Q: This site on the STAS/SEC14 domain-containing protein from unclassified Sphingomonas is largely greasy, built from leucines, isoleucine, phenylalanine and proline, yet it also carries arginines and an aspartate. How does a 65-residue minibinder cover the greasy part without leaving the charges unanswered? The two sequences are these.
Target: MYKVVVDRSHAMVNVVAEGFVTEAEIGEAAGALHGAIRSLGERAGSHVTLYDFARLDIASPKVLARFATYFTDPIYSAIWARRVALVTGSPLVHLQMARVRSDRVNLRVFDDRRAAIAWLLGRATVH
Starting binder: ERVDPRDAKFTPAQLRFLEENVDLDELFRFALDGEPPEPGSPLDRFFAKNPEHREYVERLIRARR

Here is the predicted structure of the unmutated complex.
């Protein structure tokens, strides 16, 4: 299952996923994420995104491959953010997500939600 | 019952060992489909030394059925 929540005060989009995600669900979640980002208006693109995968099971190879394209293929640039944090609680999911790399998206993997949010909302004065 | 993904306690050294020495596709096939590791493989040996981690993965497999 998935859920997309907008925190307008912080220009942050929170994507929560739990359990075993299907190919249909990842496509639906990407559409919902795109809609949520568009709702930010002029802040879209300068926003931050939190992928809260604390209760997510490991993904199938097809789902993982599709998820990775969302950060690497320019056709999906509309869902990119200034910073992206992935929160995992599972070492197996951590190993999967460590294989997701992007030269275009500032993406980091965390095992602690508070640390992820602190990094996402860090000021530009972190120079 | 439900398995909490946070119940596994893999150390950073164990995660590095798995990344460097184990065919992770074999690990993911086991964790997804229950396909046992090849006898004598690095993954099989890891689970022989770390039976609680094998048990955690087996609990995940059962919880999905």
């Amino acid at each position: 299952m998935y859920k997309v929540v907008v925190d307008r005060s912080h220009a942050m989009v929170n994507v929560v996923a739990e359990g075993f995600v299907t190919e249909a669900e990842i496509g639906e979640a990407a559409g919902a994420l795109h809609g949520a980002i568009r709702s930010l208006g002029e802040r879209a693109g300068s926003h931050v995104t939190l992928y809260d995968f604390a209760r997510l099971d490991i993904a199938s190879p097809k789902v993982l491959a599709r998820f990775a394209t969302y950060f690497t293929d320019p056709i999906y640039s509309a869902i990119w953010a200034r910073r992206v944090a992935l929160v995992t609680g599972s070492p197996l999911v951590h190993l999967q997500m460590a294989r997701v790399r992007s030269d275009r998206v500032n993406l980091r993997v965390f095992d602690d939600r508070r640390a992820a949010i602190a990094w996402l909302l860090g000021r530009a004065t972190v120079h | 019952e439900r398995v909490d993904p946070r119940d596994a306690k893999f150390t950073p050294a164990q995660l590095r060992f798995l990344e460097e020495n184990v065919d992770l596709d074999e690990l993911f096939r086991f964790a997804l489909d229950g396909e046992p590791p090849e006898p004598g493989s690095p993954l099989d040996r890891f689970f022989a030394k770390n039976p609680e981690h094998r048990e955690y993965v087996e609990r995940l497999i059962r919880a999905r059925r």

A: The starting binder divides the work. Its helix 2 lays Leu27, Phe28, Ala31 and Leu32 over the target's Phe20, Ile58, Ser60, Leu92, Leu95, Gln96 and Arg99, while its Phe10 rests on target Pro91. Two salt bridges handle charge: binder Asp25 with target Arg99, and binder Arg64 with target Asp57. All of this, structures and binding outcomes alike, is estimated by computation; none of it has been measured.

Q: Take Pro5Asp first. Pro5 sits in the binder's N-terminal loop, against target Arg55 and Ser90. Following Pro5Asp, how does the candidate compare with the reference?

A: It is predicted to bind comparably, so the starting design stays the reference. Asp5 only grazes target Gly89, while binder Tyr56 picks up Pro91. The acid forms no salt bridge with nearby Arg55, which may be why its charge brings no gain.

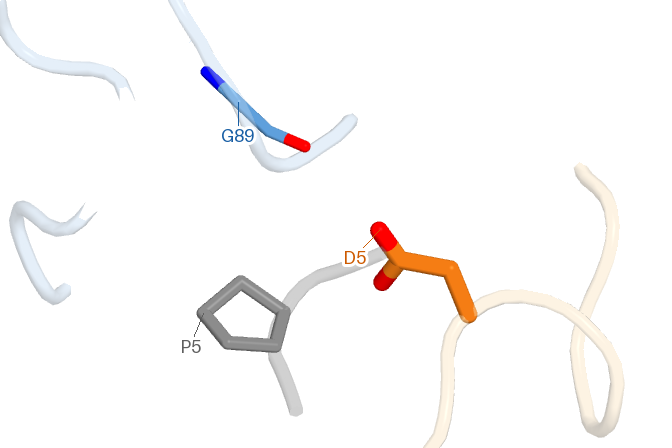
Pro5Asp with the old binder laid onto the new pose: old side chain gray, new one orange, target Gly89 blue. Dashes in these pictures mark polar contacts in a single prediction; the text follows the consensus of the predictions, so the two can differ.

Q: Leu32, on helix 2, covers target Phe20, Ile58 and Ser60. What happens to binding if we go with Leu32Tyr?

A: Nothing much; it is modelled as roughly unchanged, and the reference stays. Tyr32 keeps Ile58 and Ser60, adds Ala59 and gives up Phe20. Elsewhere, Phe10 gains Leu92 as Leu27 loses it. The larger ring probably just exchanges one set of contacts for another.

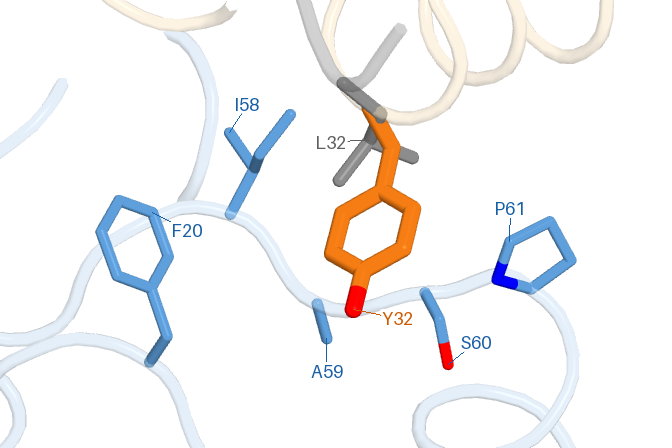
Leu32Tyr beside target residues Phe20, Ile58, Ala59, Ser60 and Pro61.

Q: Back to the loop, with Pro5 still touching Arg55 and Ser90. Does the Pro5Glu candidate bind the target more tightly than the reference?

A: No, binding is essentially unchanged by prediction, and the reference is kept. Glu5 holds no lasting contact with the target, though Tyr56 again gains Pro91. The longer acid finds no partner in Arg55 either, so this spot seems to matter little.

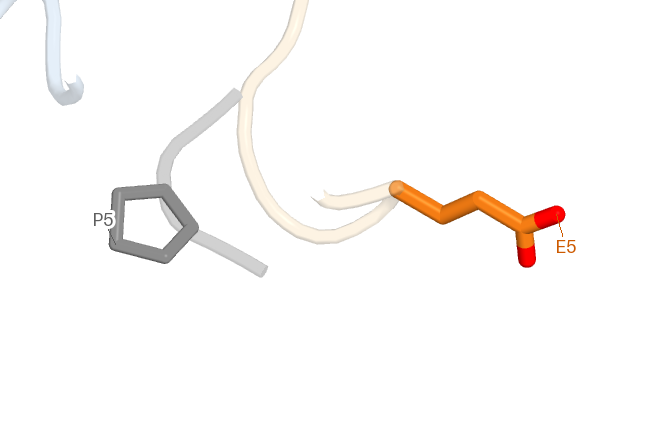
Pro5Glu with the old binder laid onto the new pose, where no target residue is close enough to be drawn.

Q: Glu19 on helix 1 lies along target Leu95. Does Glu19Asp confer improved recognition?

A: No, recognition is predicted to worsen, so the reference holds. Asp19 makes only slight contact with Leu95, and a new contact from neighboring Leu18 to the same leucine does not make up for it. Asp has the same charge but a shorter side chain, so lost reach is the likely reason.

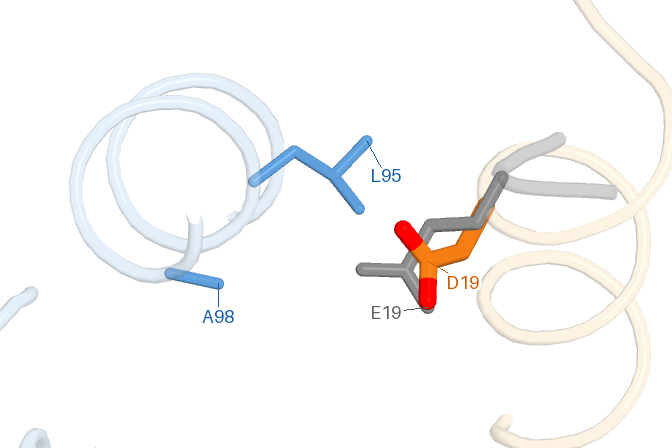
Glu19Asp beside target residues Leu95 and Ala98.

Q: Now two loop mutations together, Asp4Glu/Pro5Asn. Asp4 has slight contact with target Arg55; Pro5 touches Arg55 and Ser90. Is binding lost?

A: No, the prediction has it preserved, with no gain to carry forward. Neither new residue keeps a steady hold on the target, while Leu18 gains Leu95, Leu24 gains Arg99 and Tyr56 gains Pro91. Those contacts may offset the loss, but the pair can't be separated.

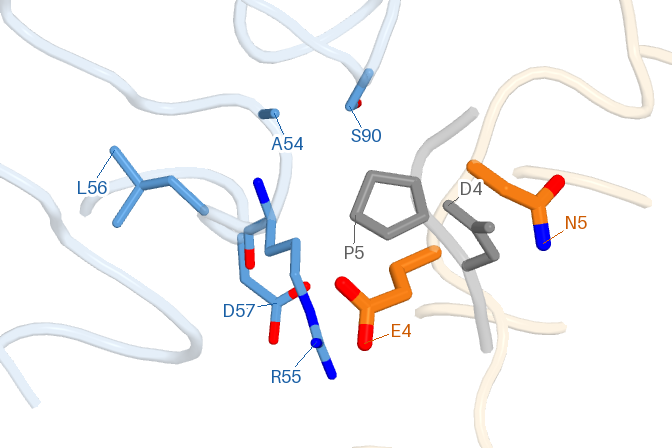
Asp4Glu/Pro5Asn beside target residues Ala54, Arg55, Leu56, Asp57 and Ser90.

Q: Leu18, on helix 1, lightly touches target Leu95. Following Leu18Arg, how does the candidate compare with the reference?

A: It is predicted to bind much worse, and the reference stays. The model settles on no reliable placement, so there are no new contacts to read. A charged side chain facing a leucine is a plausible cause.

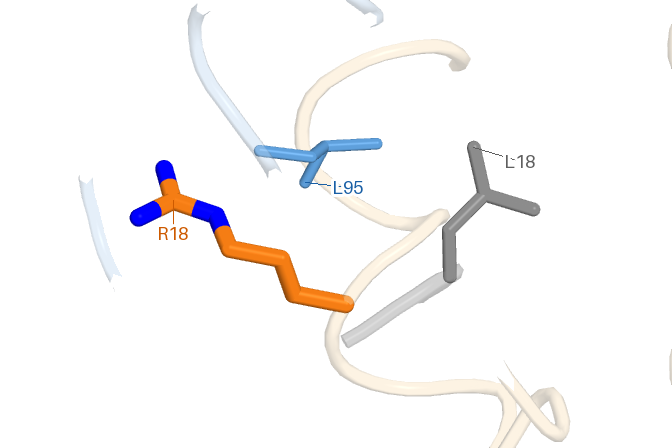
Leu18Arg laid onto the earlier design's pose, beside target Leu95.

Q: Leu24, on helix 2, has only a light touch on target Arg99. What happens to binding with Leu24Tyr?

A: It improves, by prediction, and this candidate becomes the reference. Tyr24 lies against both Gln96 and Arg99. Leu18 also gains Leu95, Phe28 gains Leu92 and Arg64 gains Ile58, although Asp25 loses its salt bridge with Arg99. The larger aromatic side chain probably covers this polar patch better than leucine did.

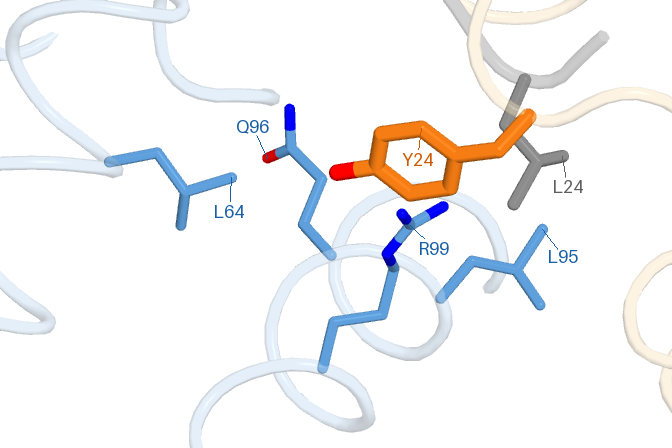
Leu24Tyr beside target residues Leu64, Leu95, Gln96 and Arg99.

Q: On that new reference, consider Glu19Ser/Arg64Phe. Glu19 covers target Leu95; Arg64, on helix 4, covers Phe20, Asp57 and Ile58 and pairs its charge with Asp57. Does this candidate bind more tightly?

A: No; binding is predicted to be much weaker, and the Leu24Tyr design remains the reference. No dependable pose emerges. Phe64 cannot form a salt bridge with Asp57 and Ser19 is shorter than glutamate, but the pair doesn't show which change does the harm.

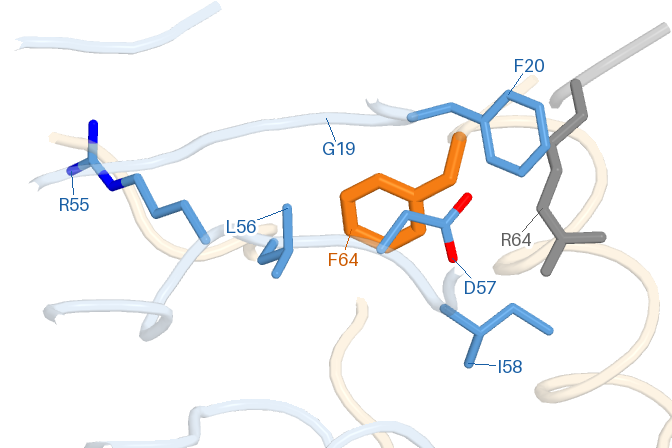
Arg64Phe from the paired candidate, laid onto the earlier design's pose, beside target residues Gly19, Phe20, Arg55, Leu56, Asp57 and Ile58.

Q: Phe10, in the N-terminal loop, rests on target Pro91. Does Phe10Pro confer improved recognition?

A: No, recognition is expected to worsen sharply, and the reference is unchanged. The model cannot place this binder with confidence. Proline is much smaller than phenylalanine, so lost cover over Pro91 is one likely factor.

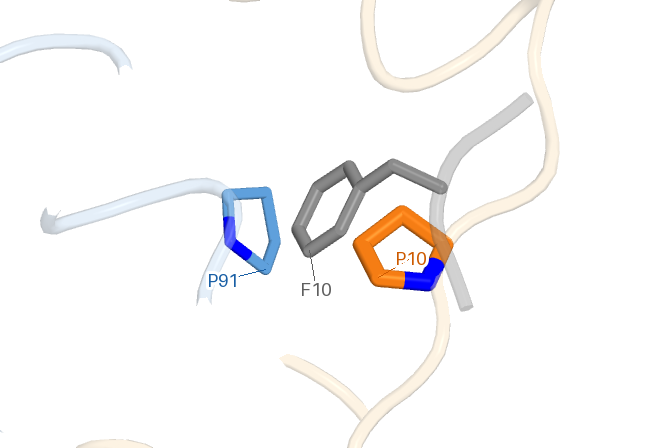
Phe10Pro beside target Pro91.

Q: Phe28, on helix 2, spans target Ile58, Leu92, Leu95 and Gln96. Is binding lost with Phe28Gln?

A: Yes, a large decline is predicted, and the reference stays. Gln28 only skims Pro61 and Gln96. Tyr24 gains a hydrogen bond to Gln96, but Arg64 loses Ile58. A polar side chain is probably a poor stand-in among these leucines.

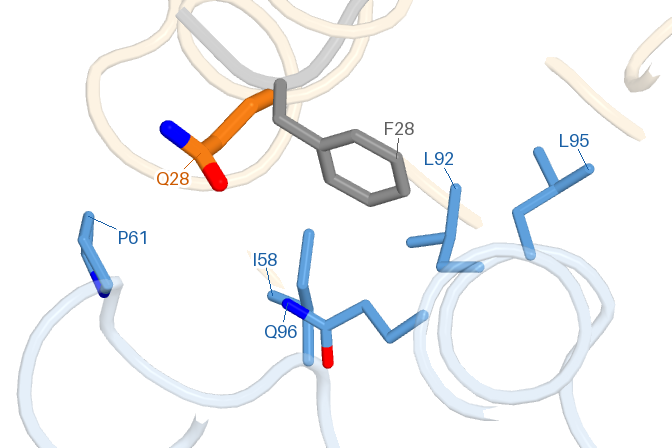
Phe28Gln beside target residues Ile58, Pro61, Leu92, Leu95 and Gln96.

Q: Following Phe28Val at that same position, how does the candidate compare with the reference?

A: It is predicted to bind worse, so phenylalanine stays. Val28 has just slight contact with Ile58, Pro61 and Gln96, and Arg64 again loses Ile58. Valine is greasy but small, which suggests that size counts here as well as polarity.

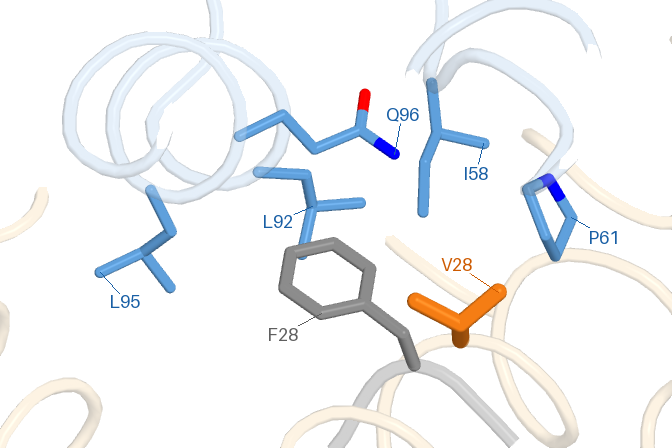
Phe28Val beside target residues Ile58, Pro61, Leu92, Leu95 and Gln96.

Q: Next, Phe10Ile/Phe28His, which replaces the side chain on target Pro91 together with the one spanning Ile58, Leu92, Leu95 and Gln96. What happens to binding?

A: It gets much weaker in the prediction, and the reference holds. Ile10 still meets Pro91. His28 lies on Pro61 and hydrogen-bonds to Gln96, but loses the leucines. Tyr24 gains Leu64 and Val57 gains Leu92, while Leu15 loses Pro91 and Arg64 loses Ile58. The lost greasy cover may explain the drop, though the two mutations can't be judged apart.

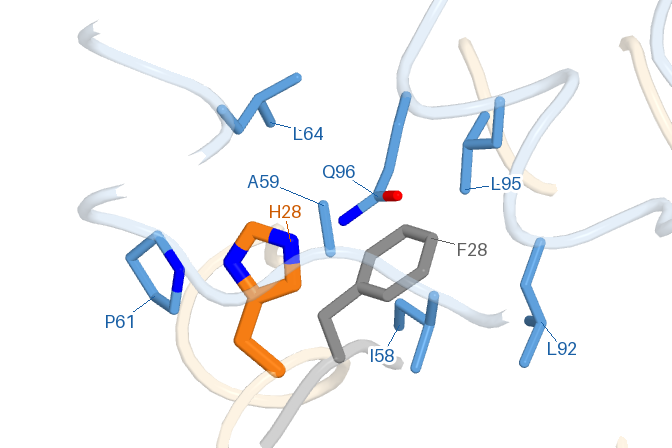
Phe28His from the paired candidate, beside target residues Ile58, Ala59, Pro61, Leu64, Leu92, Leu95 and Gln96.

Q: With Phe10 still on target Pro91 in the reference, does the Phe10Leu candidate bind more tightly?

A: No; binding is predicted to be far weaker, and the reference stays. Leu10 keeps Pro91, and the backbones of binder Pro5 and target Ser90 form a hydrogen bond, but Leu15 loses Pro91. That one lost contact hardly explains so large a drop.

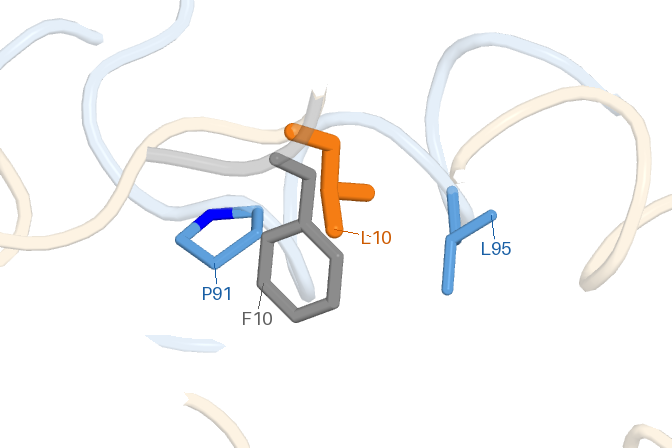
Phe10Leu with the old binder laid onto the new pose, beside target residues Pro91 and Leu95.

Q: Leu60, on helix 4, lightly touches target Asp57 and Leu92. Does Leu60Val confer improved recognition?

A: No, recognition worsens in the prediction, and the reference is kept. Val60 actually sits more firmly on Leu92, Val57 joins it there, and Tyr56 gains Pro91. But Arg64 loses its salt bridge with Asp57, a likely reason that the extra greasy contact doesn't pay.

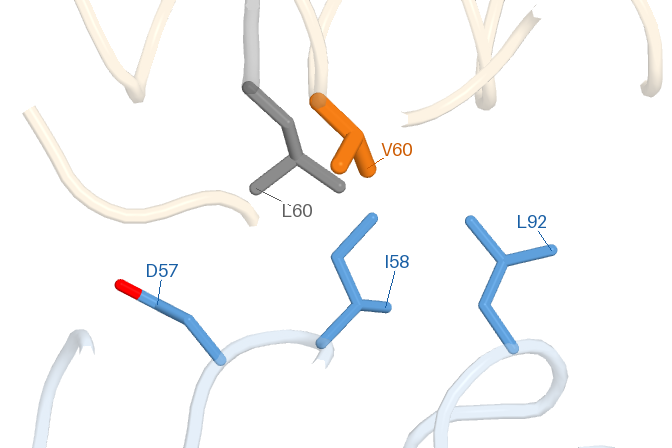
Leu60Val beside target residues Asp57, Ile58 and Leu92.

Q: Ala31, on helix 2, makes slight contact with target Ile58 and Leu92. Is binding lost with Ala31Phe?

A: Yes, a steep decline is predicted, leaving the reference in place. No trustworthy pose results. Phenylalanine is far bulkier than alanine, so there is probably no room for it here.

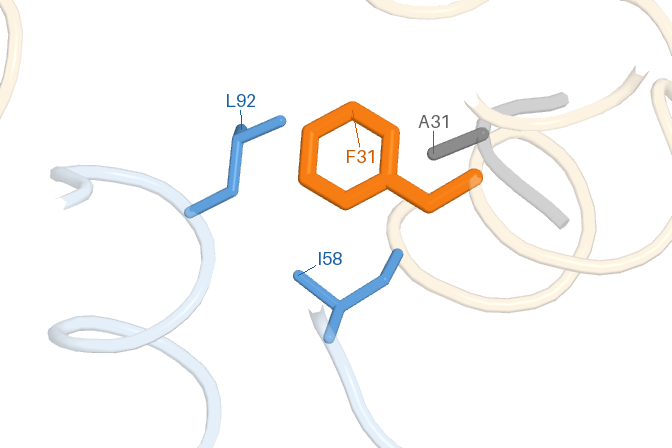
Ala31Phe beside target residues Ile58 and Leu92.

Q: Following Ala31Phe/Arg64Phe, which also removes the arginine that covers target Phe20 and Ile58 and pairs with Asp57, how does the candidate compare?

A: It is predicted to bind much worse than the reference, which stays. Again the model finds no firm placement. Ala31Phe is enough on its own to predict a steep loss, so this pair says little about Arg64Phe.

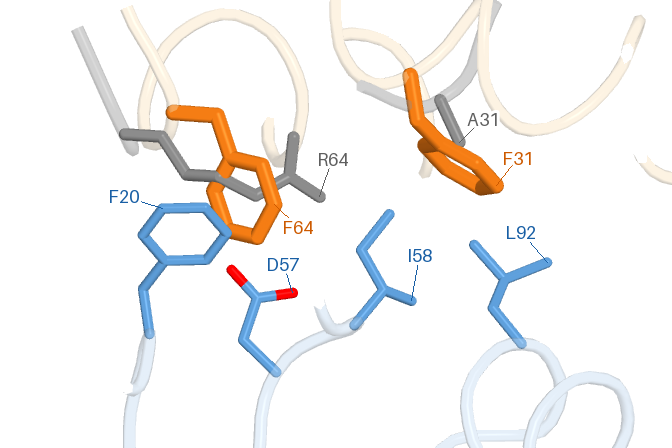
Ala31Phe/Arg64Phe laid onto the earlier design's pose, beside target residues Phe20, Asp57, Ile58 and Leu92.

Q: Phe10 on target Pro91 once more. What happens to binding if we go with Phe10Met?

A: It improves, by prediction, and Phe10Met joins Leu24Tyr in the reference. Met10 rests on Pro91, just as phenylalanine did. Leucine keeps that contact too and fares far worse, so the contacts don't explain the gain.

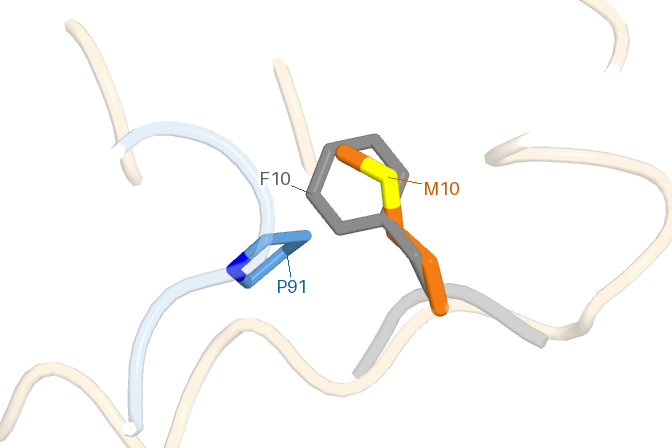
Phe10Met beside target Pro91.

Q: On this reference, consider Ala8Gly/Tyr56Trp. Ala8, in the loop, lies on target Pro91; Tyr56, on helix 4, lightly touches Ser90 and Leu92. Does the candidate bind more tightly?

A: Yes, it is predicted to bind more tightly, and both mutations are carried forward. Gly8 nearly lets go of Pro91, while Trp56 settles on Ser90, Pro91 and Leu92. The larger aromatic surface may well help, but the two changes were not separated.

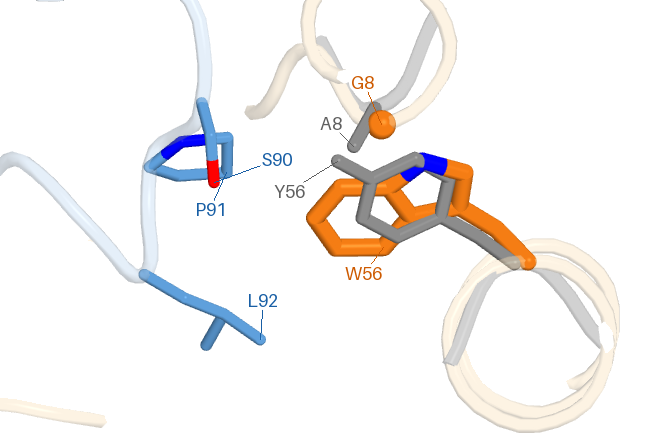
Ala8Gly/Tyr56Trp beside target residues Ser90, Pro91 and Leu92.

Q: Which design stands best overall, and how far has it come?

A: It is this last one, carrying Ala8Gly, Phe10Met, Leu24Tyr and Tyr56Trp. It is predicted to bind far better than the starting design, with a confidently modelled interface that includes an Asp4 salt bridge to target Arg55 and the Arg64 bridge to Asp57.
Final binder: ERVDPRDGKMTPAQLRFLEENVDYDELFRFALDGEPPEPGSPLDRFFAKNPEHREWVERLIRARR

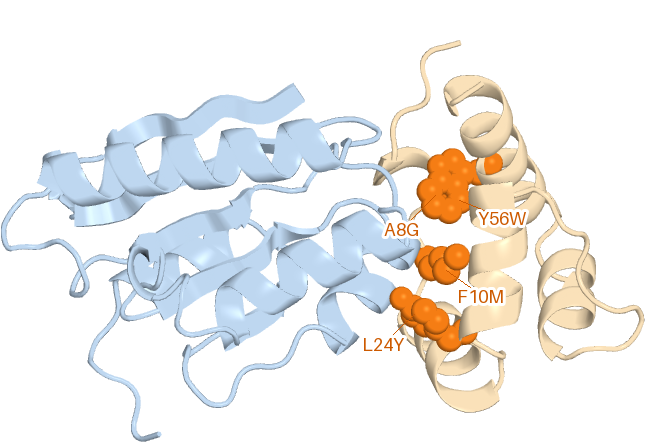
The whole final complex, with the target pale blue, the binder pale orange and the side chains that differ from the start as orange spheres.

Q: So what does this target want from a binder?

A: The predictions favor a broad greasy side chain at the center and well-chosen partners around it. At binder position 28, phenylalanine spans target Ile58, Leu92, Leu95 and Gln96; valine and glutamine each do worse there, and histidine fails in a pair. Position 24 favors tyrosine over leucine, against Gln96 and Arg99. Position 10, on Pro91, favors methionine over phenylalanine, with leucine and proline far behind, so touching Pro91 is not enough. Tryptophan at 56 looks promising across Ser90, Pro91 and Leu92, though it is tested only alongside Ala8Gly.

Around Leu95, the predictions favor leucine at 18 rather than arginine, and glutamate at 19 rather than the shorter aspartate. Position 31 should stay small, since phenylalanine is predicted to be very costly. Leucine is preferred to valine at 60. Arginine at 64 answers Asp57 and is worth keeping, although its replacement by phenylalanine is seen only in pairs. Position 32 accepts leucine or tyrosine, and position 5 tolerates several residues with little predicted effect.

What to avoid, then, is polarity or lost bulk at 28, charge at 18, bulk at 31, and judging a mutation by its contacts alone.